# Side-chain swaps in a minibinder against a Bergeyella zoohelcum adhesin protein

The target is the auto-transporter adhesin head GIN domain-containing protein from Bergeyella zoohelcum.

Target sequence: MIKKMLLSTMMVVSGVTMISCNRDDDRINKETENSEIGAISLKEFSLEKTEISVKRGKTEKIRILSGNGNYNYTQNLQVAIINLSKDKEYLEITALQDGGTASTHVTDIKSGKRIKITIHTTK

Starting binder: SEIFVDLEELLNDDVRRRIREILREEGRLTLRVRDKDGRRFTIYVYRDDDGDDFGYLYNFNKEYDN

This is the structural model for those sequences.
């Protein structure tokens, strides 16, 4: 119960703060404008593939075919970590265990579009 | 709690056990991670309050200023 309240409160503060950590609630509010601007200036969020197998201790890449440069990730830390490459061209996926499967969501922060990725980890 | 780790240390069973212990006791943990290329990022880790597993994790990739 107390932990649930803390998680809910933190999700309200941290989750909203995390989303608004782009420092401008106007950017999030600009998604209302973004119906217009998204049709003109935002790129569609698209990935090369949405399923990948990665050996424990190795890093594999998924090319970002199109996107707006900033992404949020919900991850299962027991299985794998997703990060953005320096050139922002790839999602880099590092496997932390073998024999695991994780479904994670990658959100293009500017457009709000989410893509589900399935990560299989092997020996 | 806040822990500084190299990315490859997350493969270490003792480190993983310590992370689980902190999450069990505190319900949350901030990881400051340095990758093999020297880039740093932060992972905010939360325990699912309905179970003993990690529920799901919010990862906020905040690259340090250029």
């Amino acid at each position: 119960m107390i932990k649930k309240m803390l998680l809910s409160t933190m999700m309200v503060v941290s989750g909203v703060t995390m989303i608004s950590c782009n420092r401008d609630d106007d950017r999030i509010n600009k998604e209302t404008e973004n119906s217009e601007i998204g049709a003109i200036s935002l790129k569609e969020f698209s990935l090369e593939k949405t399923e990948i197998s990665v050996k424990r201790g190795k890093t594999e890449k998924i090319r970002i075919l199109s996107g707006n440069g900033n992404y949020n990730y919900t991850q299962n830390l027991q299985v794998a970590i997703i990060n953005l490459s320096k050139d922002k061209e790839y999602l880099e996926i590092t496997a932390l265990q073998d024999g695991g499967t994780a479904s994670t969501h990658v959100t293009d922060i500017k457009s709000g579009k989410r893509i589900k990725i399935t990560i299989h980890t092997t020996k | 709690s806040e822990i500084f780790v190299d990315l490859e240390e997350l493969l270490n069973d003792d480190v993983r056990r310590r992370i689980r212990e902190i999450l069990r006791e505190e319900g949350r943990l901030t990881l400051r991670v340095r990758d093999k290329d020297g880039r740093r990022f932060t992972i905010y880790v939360y325990r699912d309050d309905d179970g003993d597993d990690f529920g799901y994790l919010y990862n906020f990739n905040k690259e340090y200023d250029n």

None of these binders has been made or tested, and every structure and binding effect is a computed prediction.

## Leu57Ser

Q: The starting binder is the first reference. Its Leu57, in strand 4, rests against target Gln75, Asn76 and Leu77. Is predicted binding worse or better with Leu57Ser?

A: Neither; it is about unchanged, and the reference stays. The binder shifts, and Ser57 only grazes target Leu77. Leucine's packing seems dispensable in this pose.

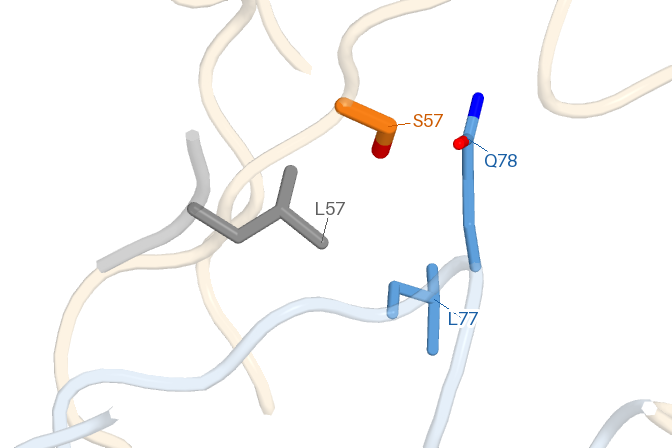
Leu57Ser near target Leu77 and Gln78, with the old side chain gray, the new one orange and target residues blue. Throughout, dashed lines are the polar contacts of just the one model drawn; some don't hold up in repeat predictions, and the text doesn't count them.

## Leu7Tyr and Arg16Trp

Q: Binder Leu7, in helix 1, contacts target Ile81. Binder Arg16, in helix 2, hydrogen-bonds to the target backbone at Gln78 and Leu96. Does Leu7Tyr with Arg16Trp compromise recognition?

A: Yes, predicted recognition is severely compromised, and the mutant is dropped. No reliable pose emerges. The rings may crowd the site, and tryptophan cannot match arginine's hydrogen bonding, but neither swap can be blamed alone.

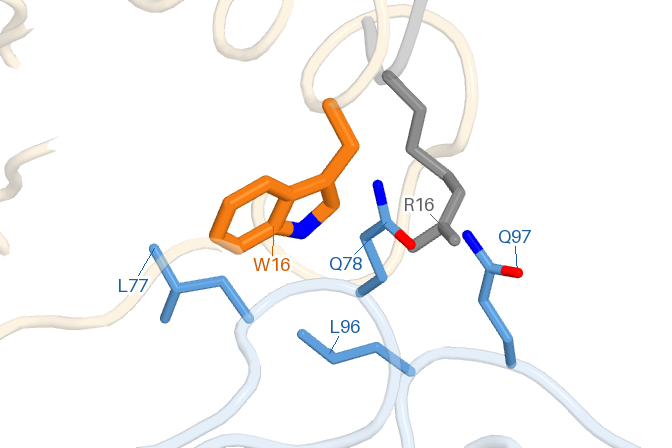
Arg16Trp with target Leu77, Gln78, Leu96 and Gln97.

## Ile43Val

Q: Ile43, in binder strand 3, leans on target Ile81. Does Ile43Val make the binder stickier?

A: Yes, it is predicted to be stickier and becomes the reference. Val43 hardly reaches target Ile81, and the pose changes. Removing a methyl group may let the binder settle more comfortably, though no new contact explains the gain.

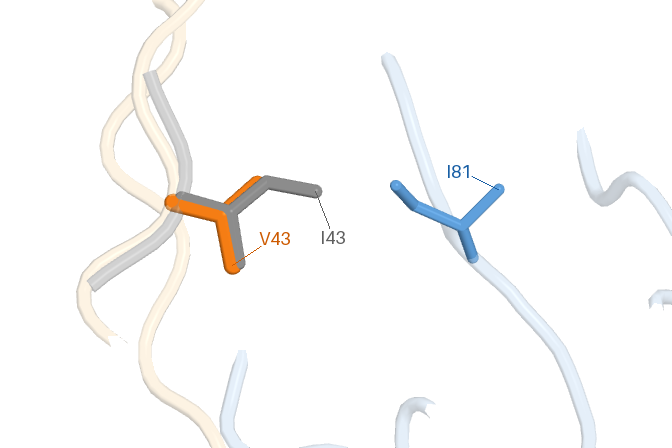
Ile43Val beside target Ile81.

## Phe41Gly and Leu57His

Q: Phe41, in binder strand 3, covers target Ile81 and Asn83, while binder Leu57 meets target Gln75 and Leu77. Does the mutant with Phe41Gly and Leu57His hold on more tightly?

A: Seemingly not; its predicted grip loosens greatly, so the reference stands. The mutant cannot be placed with confidence. Glycine removes a packing surface and may destabilize the strand, although the histidine could also contribute.

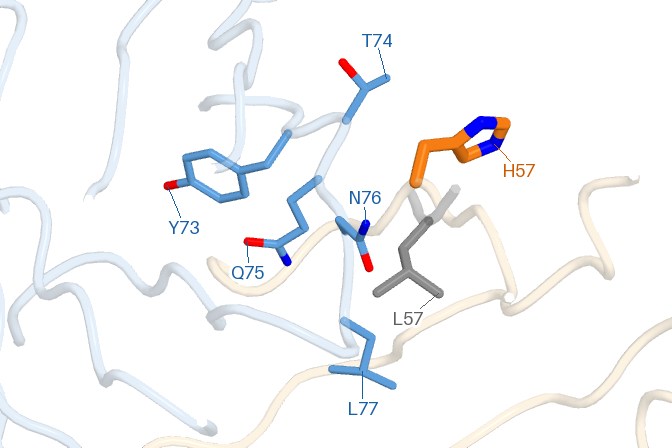
Leu57His overlaid on the reference pose, beside target Tyr73 through Leu77.

## Tyr44Leu and Asp53Pro

Q: Neither Tyr44, in binder strand 3, nor Asp53, in strand 4, touches the target consistently. Do Tyr44Leu and Asp53Pro make this a weaker binder?

A: No, a stronger one is predicted, and both swaps enter the reference. Leu44 also lacks a lasting contact, but Pro53 forms a backbone hydrogen bond with target Leu77 and nestles against Leu77 and Gln78. In the shifted pose, binder Asp52 hydrogen-bonds to target Asn76, and binder Phe54 meets target Thr74 and Gln75. Proline's rigidity may position its carbonyl for strand pairing, though neither swap is tested alone.

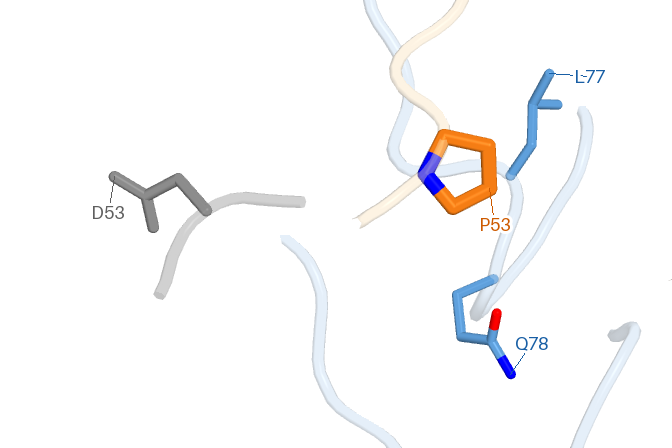
Asp53Pro with target Leu77 and Gln78.

## Phe54Ala

Q: Phe54, in binder strand 4, now lies against target Thr74 and Gln75. Is predicted binding worse or better with Phe54Ala?

A: Much worse, so Phe54 stays. Ala54 only brushes target Gln75 and Leu77. The binder moves, and although its Asp13 gains a salt bridge to target Arg56, its Arg16 and Asp52 lose hydrogen bonds to target Gln78 and Asn76. The broad ring probably braces the strand in a way a methyl group cannot.

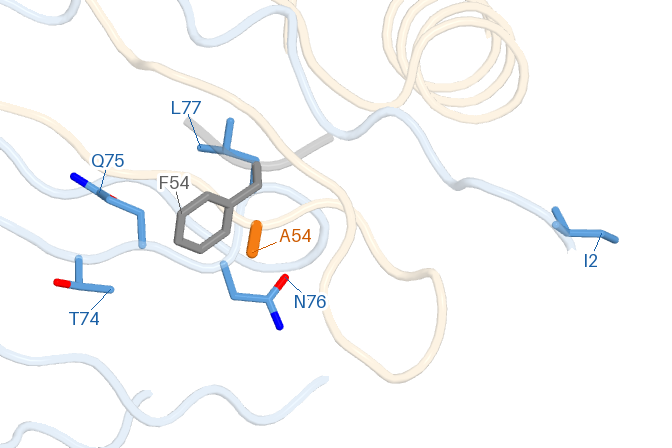
Phe54Ala near target Thr74, Gln75, Asn76 and Leu77.

## Tyr56Arg

Q: Tyr56, further along binder strand 4, also rests on target Thr74. Does Tyr56Arg compromise recognition?

A: Yes, computed recognition suffers badly, and the swap is discarded. Arg56 skims target Gln75 and Asn76, the pose shifts, and binder Arg20 loses its hydrogen bond to target Gln78. A flexible, charged chain likely covers threonine less well than a flat ring does.

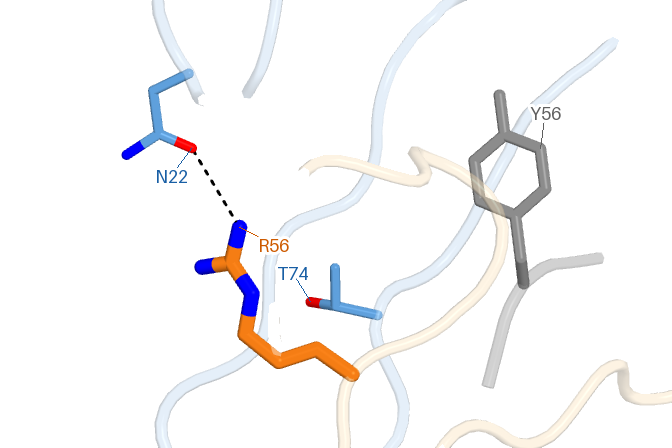
Tyr56Arg with target Asn22 and Thr74.

## Leu57Ser on the current reference

Q: Binder Leu57 now pairs its backbone with target Tyr73 and packs against Tyr73 and Asn83. Does Leu57Ser make this binder stickier?

A: Yes, far stickier by prediction, and this mutant becomes the reference. Ser57 keeps the backbone bond and adds a hydrogen bond to target Gln75. Binder Val43 and Arg16 gain packing with target Gln75 and Leu96 respectively, while binder Asp52 loses its bond to target Asn76. The same swap is neutral in the starting binder, which suggests that a small hydroxyl side chain pays off only once the pose offers it a partner.

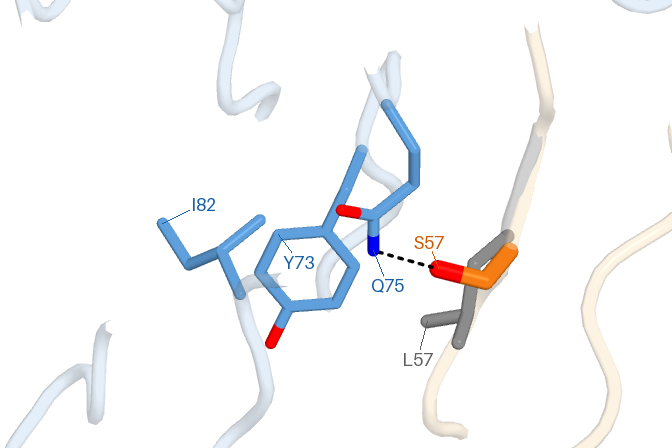
Leu57Ser among target Tyr73, Gln75 and Ile82.

## Tyr58Phe

Q: Tyr58, in binder strand 4, sits against target Asn72. Does the Tyr58Phe mutant hold on more tightly?

A: Seemingly not; its modelled grip loosens sharply, and Tyr58 is kept. Phe58 leaves target Asn72 and scarcely reaches Tyr73 and Thr74. As the binder shifts, its Arg16, Val43 and Asp52 lose packing contacts. The hydroxyl may suit this polar patch, but no hydrogen bond from it to the target explains so large an effect.

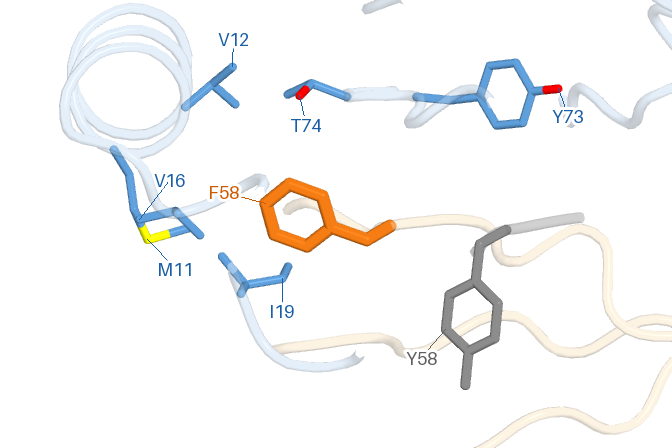
Tyr58Phe with target residues including Met11, Tyr73 and Thr74.

## Val33Ile and Pro53Phe

Q: Val33, in binder strand 2, grazes target Ile81. Binder Pro53 pairs with the backbone of target Leu77 and contacts Leu77 and Gln78. Do Val33Ile and Pro53Phe make this a weaker binder?

A: Yes, it is predicted to be far weaker, and neither swap is kept. Ile33 still only grazes target Ile81. Phe53 retains target Gln78 but loses the backbone bond, and the pose moves. Disrupted strand pairing is a plausible cause, although the two effects cannot be separated.

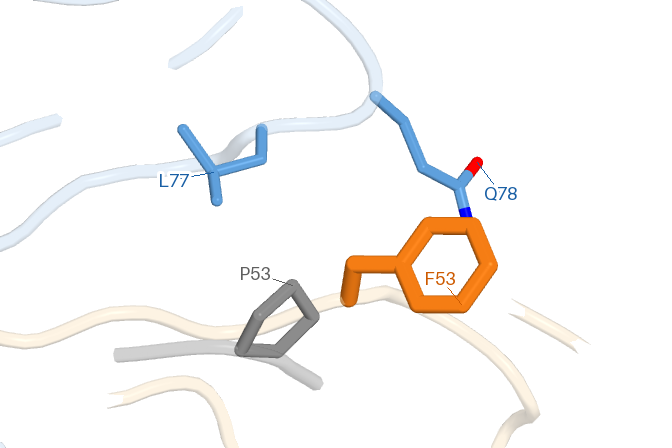
Pro53Phe beside target Leu77 and Gln78.

## Arg32His

Q: Arg32, in binder strand 2, has no persistent target contact. Is predicted binding worse or better with Arg32His?

A: Neither; it is essentially unchanged, and the reference stays. His32 finds no steady partner either, which probably explains the tolerance, even though the pose shifts and binder Arg16 stops packing against target Leu96.

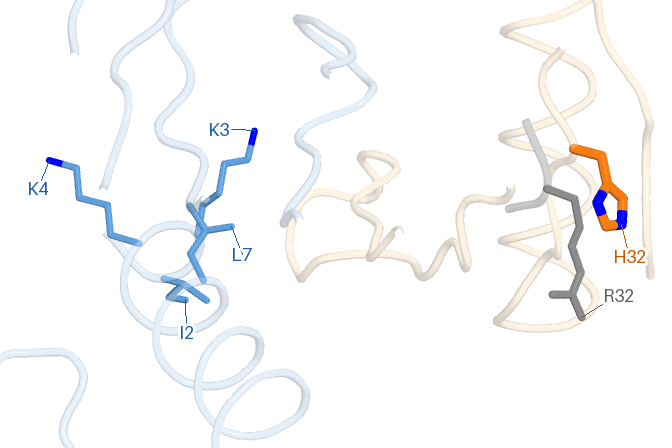
Arg32His with target Ile2, Lys3, Lys4 and Leu7.

## Leu31Val

Q: Leu31, in binder strand 2, lightly touches target Leu77. Does Leu31Val compromise recognition?

A: Yes, predicted recognition is compromised, so Leu31 remains. Val31 makes no stable target contact, and binder Val45 also loses its packing with target Leu77. The longer leucine may support a small hydrophobic cluster around that residue.

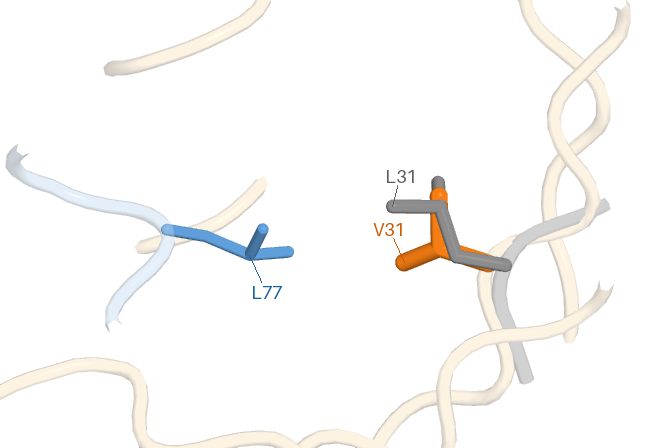
Leu31Val near target Leu77.

## Leu44Phe

Q: Leu44, in binder strand 3, just brushes target Met11. Does Leu44Phe make the binder stickier?

A: No, it is predicted to be about equally sticky, and Leu44 stays. Phe44 has no lasting target contact, and binder Arg16 loses its packing with target Leu96. Position 44 seems too peripheral for the added ring to matter.

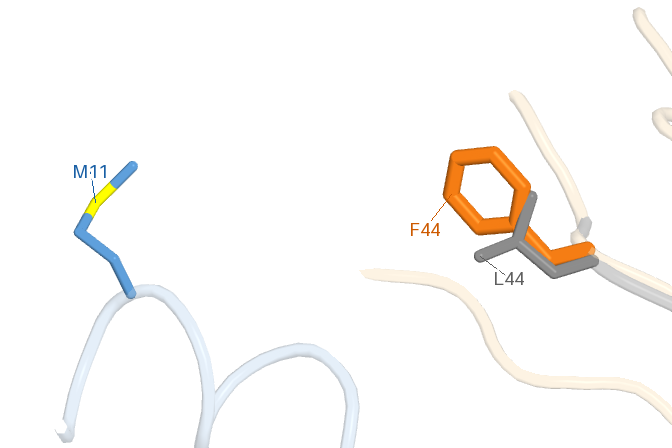
Leu44Phe with target Met11.

## Phe41Gln and Asn61Ser

Q: Binder Phe41 covers target Ile81 and Asn83. Asn61, in a binder loop, hydrogen-bonds to target Asn70 and Lys88. Does the mutant with Phe41Gln and Asn61Ser hold on more tightly?

A: Seemingly not; its computed grip is much looser, and the reference stands. Gln41 keeps target Asn83 and bonds to the backbone of Ile82 but gives up Ile81, while Ser61 has no steady partner. New salt bridges to target Arg56 and Glu92 in the shifted pose apparently fail to compensate. Lost hydrophobic cover, lost loop bonds or both could be responsible.

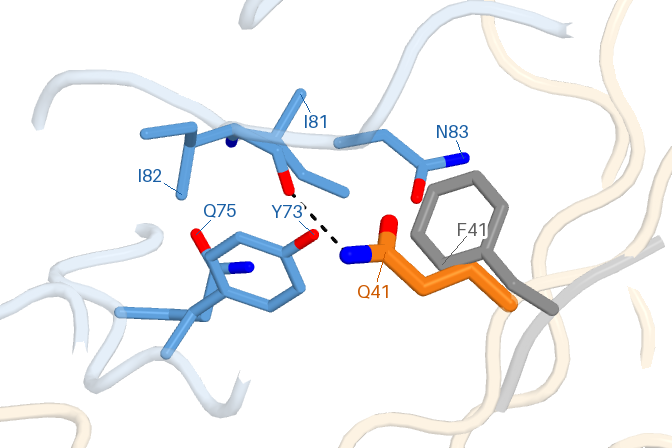
Phe41Gln among target Tyr73, Gln75, Ile81, Ile82 and Asn83.

## Leu11Arg

Q: Leu11, in binder helix 1, tucks against target Arg56, Gly57 and Leu96, and its backbone hydrogen-bonds to that arginine. Does Leu11Arg make this a weaker binder?

A: Yes, a far weaker one is predicted, and the swap is dropped. Arg11 retains only target Gly57. The binder shifts, and its Arg16 loses the bond to target Gln78 and approaches the like-charged target Arg56. Positive charge probably fits poorly in a hydrophobic patch bordered by arginine.

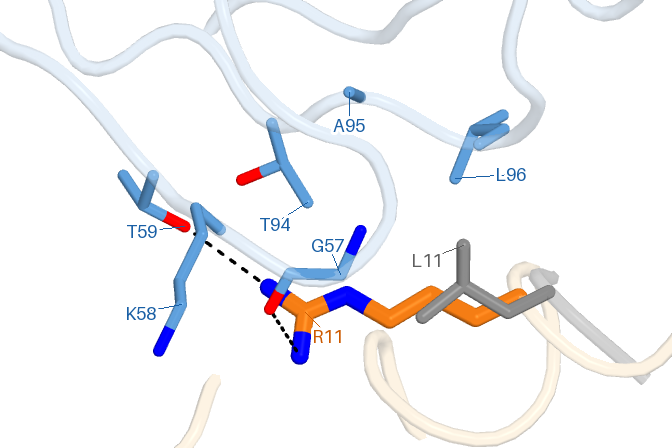
Leu11Arg near target Gly57, Lys58, Thr94 and Leu96.

## Arg39Gln

Q: Arg39, in binder strand 3, lies against target Lys86. Is predicted binding worse or better with Arg39Gln?

A: Neither; it is about the same, and the reference is retained. Gln39 still contacts target Lys86 and adds a hydrogen bond to the backbone of target Leu84. That bond may merely replace one with water.

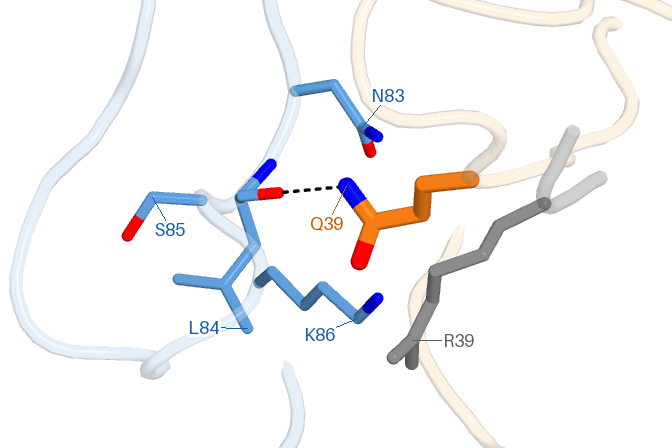
Arg39Gln beside target Asn83 through Lys86.

## The final design and what this target wants

The best design carries Ile43Val, Tyr44Leu, Asp53Pro and Leu57Ser. It is predicted to bind far better than the starting binder, with a confidently modelled interface.

Final binder: SEIFVDLEELLNDDVRRRIREILREEGRLTLRVRDKDGRRFTVLVYRDDDGDPFGYSYNFNKEYDN

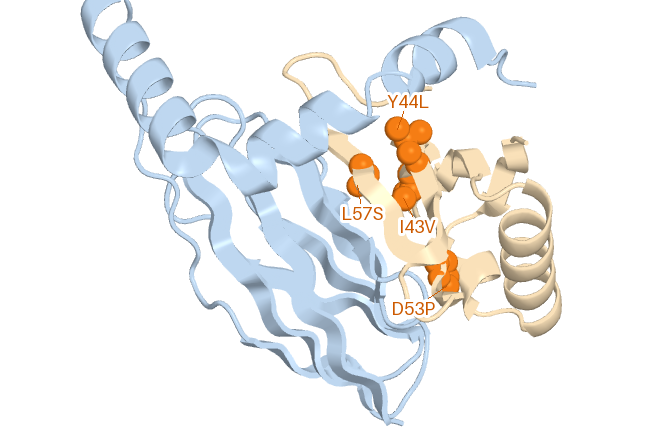
The final complex, with the target pale blue, the binder pale orange and side chains that differ from the start as orange spheres.

The predictions favor a binder whose strand 4 pairs backbone to backbone with the target: Pro53, Gly55, Ser57 and Asn59 meet target Leu77, Gln75, Tyr73 and Tyr71 respectively. In that arrangement, small, polar serine suits binder position 57, while Phe54, Tyr56 and Tyr58 lay aromatic rings over target Thr74 and Asn72.

They also favor hydrophobic cover beside this strand, with binder Leu11 on target Leu96, Leu31 and Val45 near target Leu77, and the compact valine at binder position 43. Binder Leu7 and Phe41 on target Ile81, and the hydrogen bonds of binder Arg16 and Asn61, look worth keeping, although their evidence, like that for Pro53, comes from paired swaps.

Binder positions 32, 39 and 44 tolerate the swaps tried. The predictions disfavor arginine at binder positions 11 and 56, shrinking Phe54 or Leu31, and removing the hydroxyl of Tyr58.